# Fitting an antibody to ferrous iron transport protein A

How do you grip a surface that is greasy in one place and charged right next door? That is the problem at this site on bacterial ferrous iron transport protein A. Its strands expose valines and an isoleucine, while acids, arginines, histidines and an asparagine lie close by. A binder has to cover the hydrocarbon and still compensate the polar groups for any water it displaces.

Here is our target: MDRISIIDLKKGEQAVIVSHHGGRVFERRMSSLGLRPNAVIKKISSQLFRGPVTVQVGNSQVALGHGMARRIYVERIGNE

And here is the starting antibody Fv: VH: EVQLQESGPSLVKPSQTLSLTCSVTGDSFDFDDLSWIRKFPGNKLEYMGYISSYGSTYYHPSLKSRISITRDTSKNQYYLQLNSVTTEDTATYYCARNRLRYWGQGTSVTVSS VL: DIVLTQSPATLSVTPGDSVSLSCRASQSVKFFLHWYQQKSHESPRLLIKYATVRVSGIPSRFSGSGSGTDFTLSINSVETEDFGMYFCQQSKGAPLTFGGGTKLEIK

In silico complex, binder last:
Amino acid sequence: MDRISIIDLKKGEQAVIVSHHGGRVFERRMSSLGLRPNAVIKKISSQLFRGPVTVQVGNSQVALGHGMARRIYVERIGNE
Amino acid sequence: EVQLQESGPSLVKPSQTLSLTCSVTGDSFDFDDLSWIRKFPGNKLEYMGYISSYGSTYYHPSLKSRISITRDTSKNQYYLQLNSVTTEDTATYYCARNRLRYWGQGTSVTVSS
Amino acid sequence: DIVLTQSPATLSVTPGDSVSLSCRASQSVKFFLHWYQQKSHESPRLLIKYATVRVSGIPSRFSGSGSGTDFTLSINSVETEDFGMYFCQQSKGAPLTFGGGTKLEIK
């Protein structure tokens, strides 16, 4: 219910990564980018039609293609 | 909607192996870990470990020499084995999913001679 | 292991009272602190995740606050169905750990 993909996260919102929907190879690749379960992200930008999504993770920004972004699930956290 | 149910013996003798099953229904392609937690008499909760959707495991360090968590993906069942039990392993055992959002009802296990 | 200390151990109140339950961590867990309710013969029920985020379907009289090492669960105007055990749980460090619980009981 509270779990959404990065695609559905609003620009500027913070969230915690809770799962990857893509198998072991995908999880390894996302983890190497710092996008592992329990990582905190902030959505920086997204494009209107299936364009890349940029997230802040730690001190880094990571650009994700739409196909990758839609397979990462998060839970929103408060903005305070 | 996911549902979980624990099953297994309610009484186990010291030095034996405790074997429990968690049956999962409602979502057969969940990418979440399946966790085991136990509650001791006196309301103390202990996280025991998990098995990931890819079959990798994490075990609490104090249990690592005695615990095994496995699964059968064709039955959507998950298994807990705890070897060489003592009376200190008497507890209610739970399985949980979705980062401990969804819990089974629990199964009470007594370790006694 | 990160130790979570809950206080008080027991809290006796009359329905309608407002209460605060404390959870203190032995080291910073940032906001990775979660609150559960467990009534007799039931499984734990997640109330609050990430210190302040109320889970969908949880009444608005429940709220969470704090970060780092000091956390509070508040229940505004306790109702009769709220009596039971409350646990905090941290997910910052492995192994995941729970507090010892606070029993909320009728005065």

Binder residues carry the label HC for heavy chain or LC for light chain, and unlabelled residues belong to the target. Numbering runs sequentially along each chain, following no antibody scheme. However plausible they look, all the structures and binding effects here are computed, not measured. We compare each variant with the best design so far, which we call the template.

## 1. HC Phe31→Thr + HC Arg99→Leu

HC Phe31 rests against His20 and His21. HC Arg99 lies on Val18 and hydrogen-bonds to Asn38, but sits near the like charge of Arg3. The prediction classes this double mutant as affinity-reducing.

The threonine retains only His21, and the leucine only Val18. Either loss could matter, and we cannot separate them here.

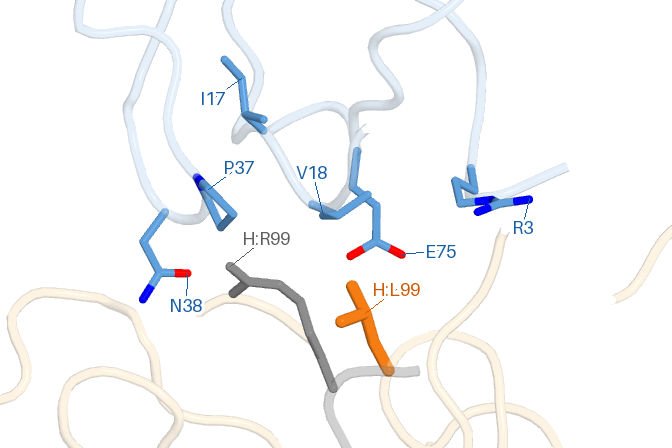
HC Arg99→Leu near Arg3, Val18 and Asn38, with the old side chain gray, the new one orange and target residues blue. Here and below, any dashes link polar atoms that lie close in one sampled model; the text goes by what most predictions agree on, which may be fewer bonds.

## 2. LC Tyr50→Trp + LC Ser56→Gly

LC Tyr50 covers Val16, Glu75 and Ile77 and hydrogen-bonds to Glu75, while LC Ser56 grazes Met1 and Asp2. Applied to the template, the pair is predicted to be roughly binding-neutral, so we leave it behind.

Tryptophan reproduces the tyrosine's contacts. The glycine backbone hydrogen-bonds to Asp2, but LC Lys49 loses its packing and salt bridge there, so gain and loss may cancel.

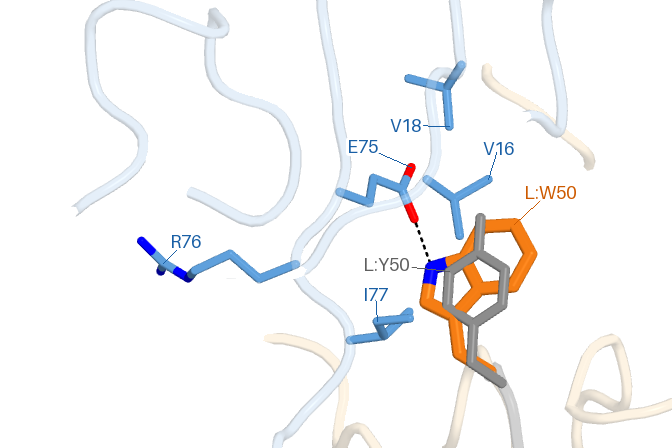
LC Tyr50→Trp beside Val16, Glu75 and Ile77.

## 3. LC Phe32→Leu

LC Phe32 lies across Val16 and Asn38. When we assess the leucine variant, it is predicted to bind less strongly than the template.

Leucine keeps Val16 but trades Asn38 for Val40, and LC Lys49 stops packing against Asp2 and Glu75. A flat ring probably spans this spot better than a branched chain.

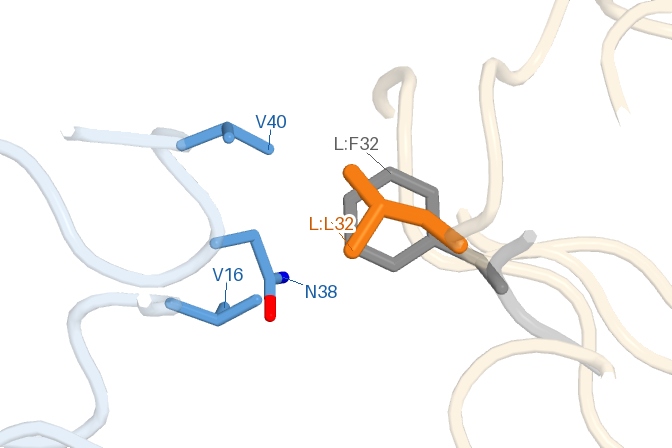
LC Phe32→Leu with Val16, Asn38 and Val40.

## 4. HC Arg99→Val

Now HC Arg99, the partner of Val18 and Asn38, changes alone. The computed consequence for complex formation is a large loss.

Valine hardly reaches Arg3, Val18 or Glu75, and LC Lys49 and LC Val53 lose packing too. Relief from the nearby positive charge apparently cannot repay the lost reach and hydrogen bond.

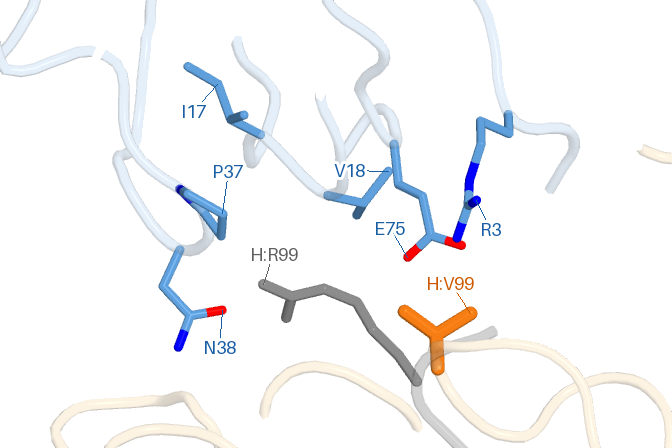
HC Arg99→Val among Arg3, Val18, Asn38 and Glu75.

## 5. HC Arg99→His

What about a polar ring where HC Arg99 meets Val18 and Asn38? This mutant's predicted class is affinity-reducing.

Histidine stays on Val18 and hydrogen-bonds to Arg3, and HC Phe29 gains contact with His21. The bond to Asn38 is gone, however, which suggests that the hydrogen bond's partner matters.

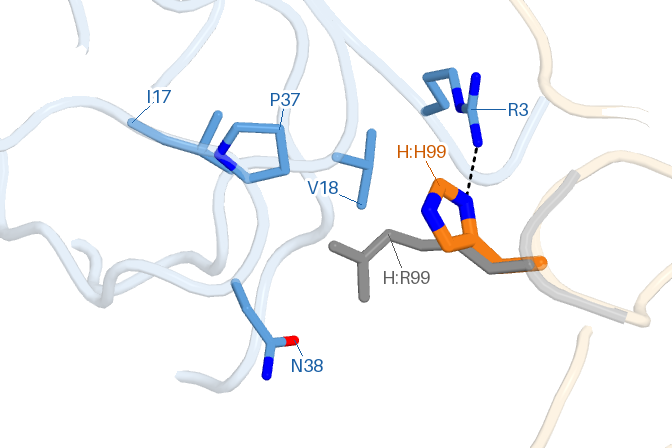
HC Arg99→His near Arg3, Val18 and Asn38.

## 6. HC Arg99→Tyr

Next, a larger ring with a hydroxyl replaces the arginine that links Val18 and Asn38. Applied to the template, this mutation disfavors binding in the model.

Tyrosine settles against Arg3 and gives up both of those partners, which likely explains the result. Elsewhere, HC Phe31 picks up Tyr73, and LC Lys49 loses its packing against Asp2.

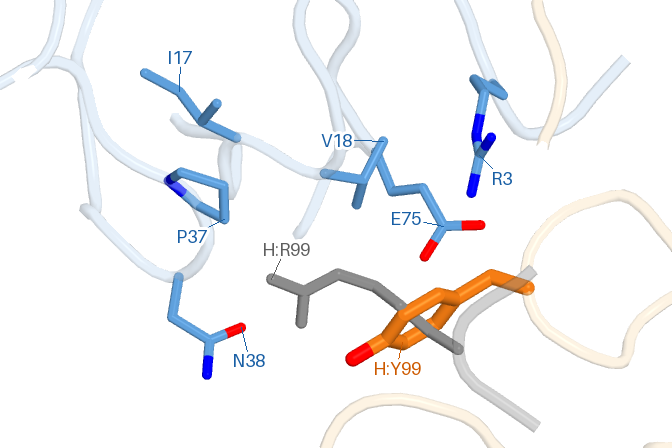
HC Arg99→Tyr with Arg3, Val18 and Asn38.

## 7. HC Phe29→Asp + HC Asn98→Tyr

HC Phe29 has no lasting contact with the target, and HC Asn98 hydrogen-bonds to Arg3. This variant is predicted to bind more strongly than the template, and we carry both mutations forward.

The aspartate hydrogen-bonds to His21, while the tyrosine lies against Arg3. Carboxylates are good partners for histidine, and aromatic rings pair well with arginine, so either mutation could contribute.

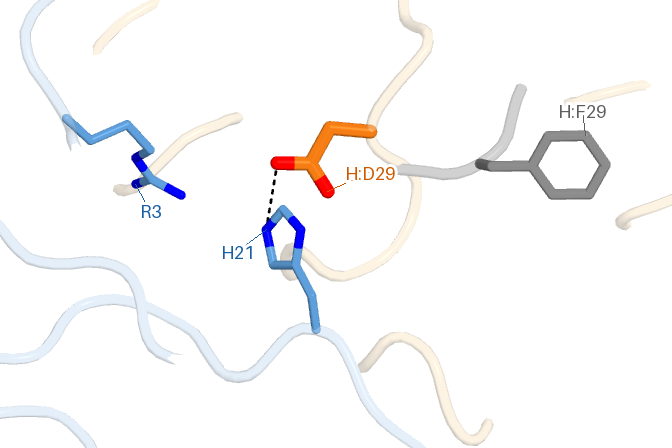
HC Phe29→Asp with Arg3 and His21, the earlier binder overlaid on the variant's pose.

## 8. HC Arg99→Gly + LC Ser56→Gly

In our new template, HC Arg99 still holds Val18 and Asn38, and LC Ser56 brushes Asp2. For complex formation, the modelled consequence is a loss.

HC Gly99 only skims Arg3, and LC Gly56 has no steady partner. The missing arginine is the likelier cause, given the earlier single mutations, although this pair does not isolate it.

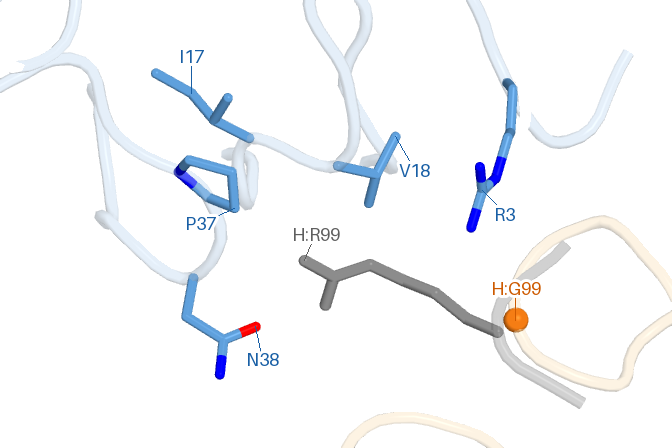
HC Arg99→Gly beside Arg3, Val18 and Asn38.

## 9. LC Tyr50→Arg

LC Tyr50 now rests on Val16 and Glu75, hydrogen-bonding to the latter. The prediction classes the arginine mutant as strongly affinity-reducing.

You might expect a salt bridge to Glu75, but the model finds no reliable arrangement, so we have no contacts to interpret. One guess is that the site needs an aromatic face more than another positive charge beside LC Lys49.

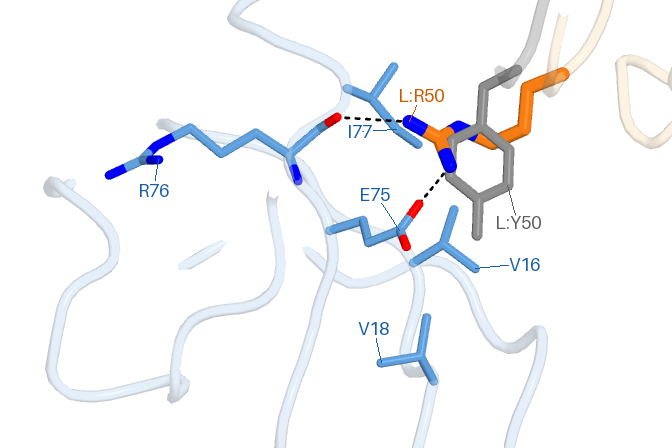
LC Tyr50→Arg with Val16, Glu75 and Ile77.

## 10. HC Tyr98→Pro + LC Phe32→Ile

HC Tyr98 leans on Arg3, and LC Phe32 on Val16 and Asn38. Applied to the template, these mutations are predicted to disfavor binding heavily.

Proline scarcely meets Arg3, and isoleucine only grazes Asn38. The hydrogen bonds from HC Asp29 to His21 and HC Arg99 to Asn38 disappear, while HC Tyr54 trades packing on Glu27 for a bond to the Gly22 backbone. The disturbance seems to spread, and either mutation could start it.

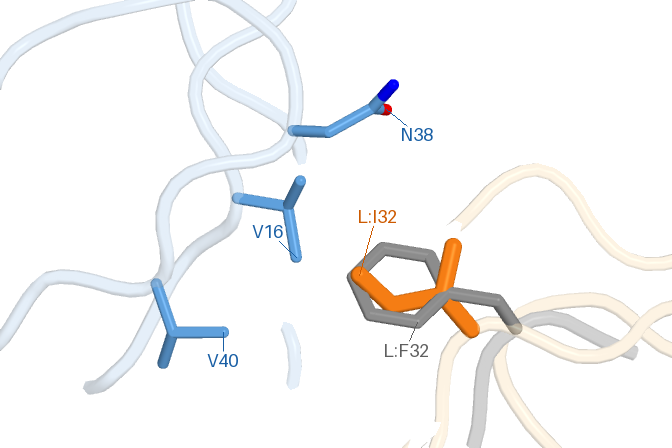
LC Phe32→Ile near Val16, Asn38 and Val40.

## 11. LC Phe32→Leu

We revisit this mutation on the current template, where LC Phe32 still covers Val16 and Asn38. The variant is predicted to bind far less strongly than the template.

This time leucine makes only glancing contact with either residue. HC Asp29 also loses His21, and HC Tyr54 loses Arg24, so the LC ring may help seat both chains.

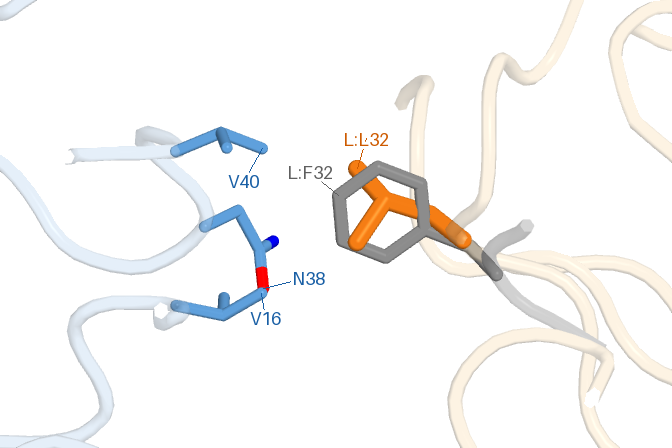
LC Phe32→Leu beside Val16, Asn38 and Val40.

## 12. LC Val53→Leu

LC Val53 sits just within reach of Arg76, Ile77 and Gly78. Lengthening it makes essentially no difference to predicted complex formation, and the template stands.

Leucine does settle onto Ile77. Perhaps that adds little because LC Phe31 already covers the same residue.

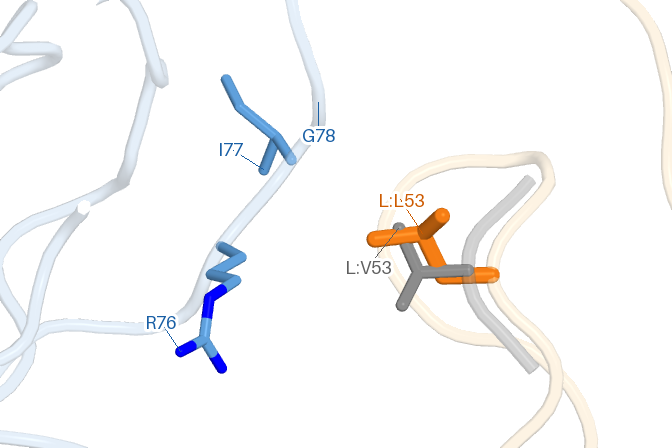
LC Val53→Leu with Arg76, Ile77 and Gly78.

## 13. LC Phe31→Ile

LC Phe31 spreads over the hydrophobic patch of Val16, Val40 and Ile77. This mutant's predicted class is affinity-enhancing, and it becomes the template.

Isoleucine keeps only Ile77, and HC Tyr54 loses its packing against Glu27. The contacts do not explain this improvement.

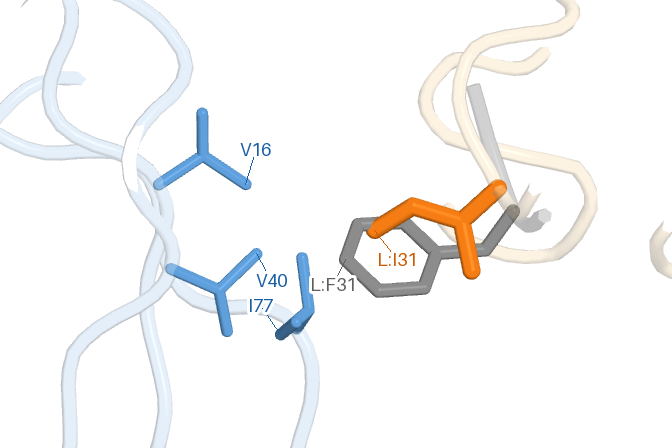
LC Phe31→Ile near Val16, Val40 and Ile77.

## 14. HC Phe31→Trp + HC Arg99→Phe

HC Phe31 now lies along His21 and Gly22, and HC Arg99 engages Val18 and Asn38. Applied to the template, the pair strongly disfavors binding in the model.

Tryptophan keeps the same partners, but the new phenylalanine merely brushes Arg3. HC Asp29 loses His21, although HC Arg101 gains a salt bridge to Asp2. Losing HC Arg99 probably hurts again, but the bulkier tryptophan may share the blame.

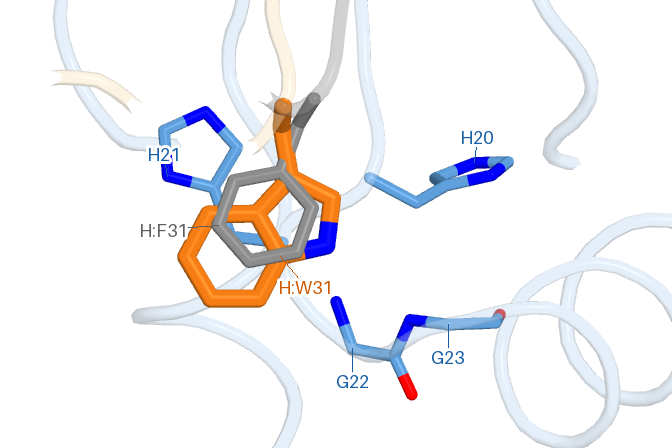
HC Phe31→Trp alongside His20, His21, Gly22 and Gly23.

## 15. HC Ser52→Lys

HC Ser52 makes no consistent contact with the target. Assessed for binding, the lysine variant is predicted to hold on more strongly than the template, so we adopt it.

Lysine forms a salt bridge with Glu27 on the target's helix, and HC Tyr54 gains a hydrogen bond to the same carboxylate. The long, positive side chain appears to reach a charge that serine cannot.

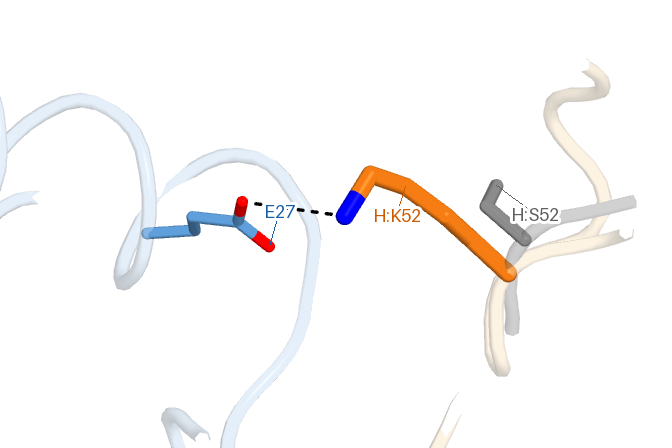
HC Ser52→Lys with Glu27.

## 16. HC Lys52→Leu + HC Arg99→Gly

HC Lys52 pairs with Glu27. HC Arg99 lies on Val18 and now hydrogen-bonds to its backbone as well as to Asn38. The predicted consequence for complex formation is a large loss.

Leucine finds no stable partner, glycine hardly contacts Arg3, and HC Phe31 and LC Lys49 both lose packing. Removing polar anchors from separate loops likely explains this, though we cannot apportion the cost.

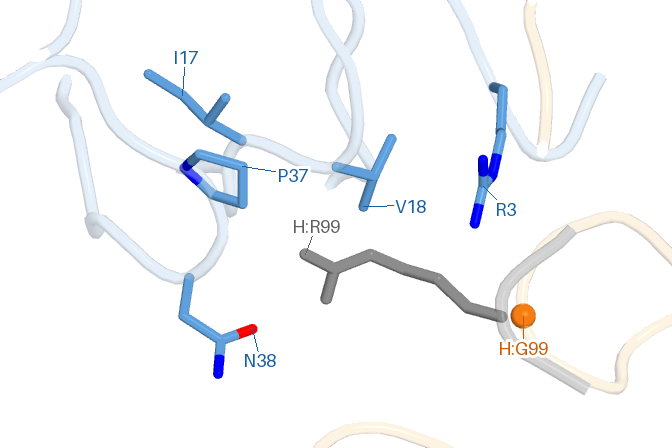
HC Arg99→Gly among Arg3, Val18 and Asn38.

## 17. HC Tyr98→Asn

HC Tyr98, which rests against Arg3, returns to its starting identity. The prediction classes this mutant as about affinity-neutral, and the template keeps its tyrosine.

Asparagine only skims Arg3 and Glu75, and HC Arg99 again sits close to Arg3. The tyrosine thus seems dispensable here, which points indirectly to HC Asp29 as the more useful mutation in variant 7.

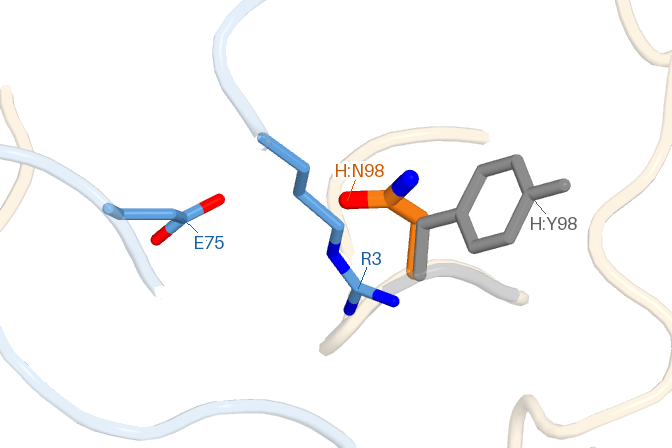
HC Tyr98→Asn near Arg3 and Glu75.

## What this target wants from a binder

Our best design is variant 15, which carries HC Phe29→Asp + HC Ser52→Lys + HC Asn98→Tyr + LC Phe31→Ile. It is predicted to bind far better than the starting antibody, and its interface is modelled with confidence.

Here is its sequence: VH: EVQLQESGPSLVKPSQTLSLTCSVTGDSDDFDDLSWIRKFPGNKLEYMGYIKSYGSTYYHPSLKSRISITRDTSKNQYYLQLNSVTTEDTATYYCARYRLRYWGQGTSVTVSS VL: DIVLTQSPATLSVTPGDSVSLSCRASQSVKIFLHWYQQKSHESPRLLIKYATVRVSGIPSRFSGSGSGTDFTLSINSVETEDFGMYFCQQSKGAPLTFGGGTKLEIK

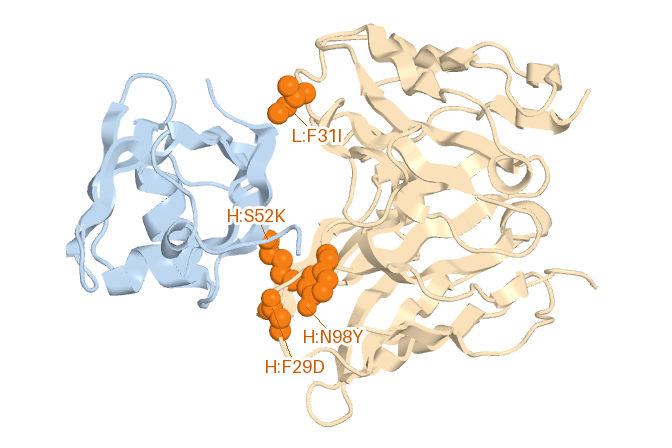
The whole final complex, with the target pale blue, the binder pale orange and side chains that differ from the start as orange spheres.

So what should you take home? Over the strands, the predictions favor arginine at HC 99, long enough to lie on Val18 and hydrogen-bond to Asn38. They favor phenylalanine at LC 32 across Val16 and Asn38, and an aromatic hydrogen-bond donor, tyrosine or tryptophan, at LC 50 for Val16 and Glu75. Beside Ile77, isoleucine is preferred to phenylalanine at LC 31, while valine and leucine serve about equally at LC 53.

Around that center, the predictions favor complementary polar partners: lysine at HC 52 for Glu27 and, less certainly, aspartate at HC 29 for His21. HC 98 accepts tyrosine or asparagine. The modelled interface also keeps HC Asp32 paired with Arg3, LC Lys49 with Asp2 and Glu75, and the rings of HC Phe31 and HC Tyr54 along His21 to Arg24, though none of these is tested alone.

The predictions argue against replacing HC Arg99 merely because a like charge is near, swapping the LC Phe32 ring for a branched chain, or putting arginine at LC 50. They favor keeping those central side chains and reaching outward to polar groups that still lack a partner.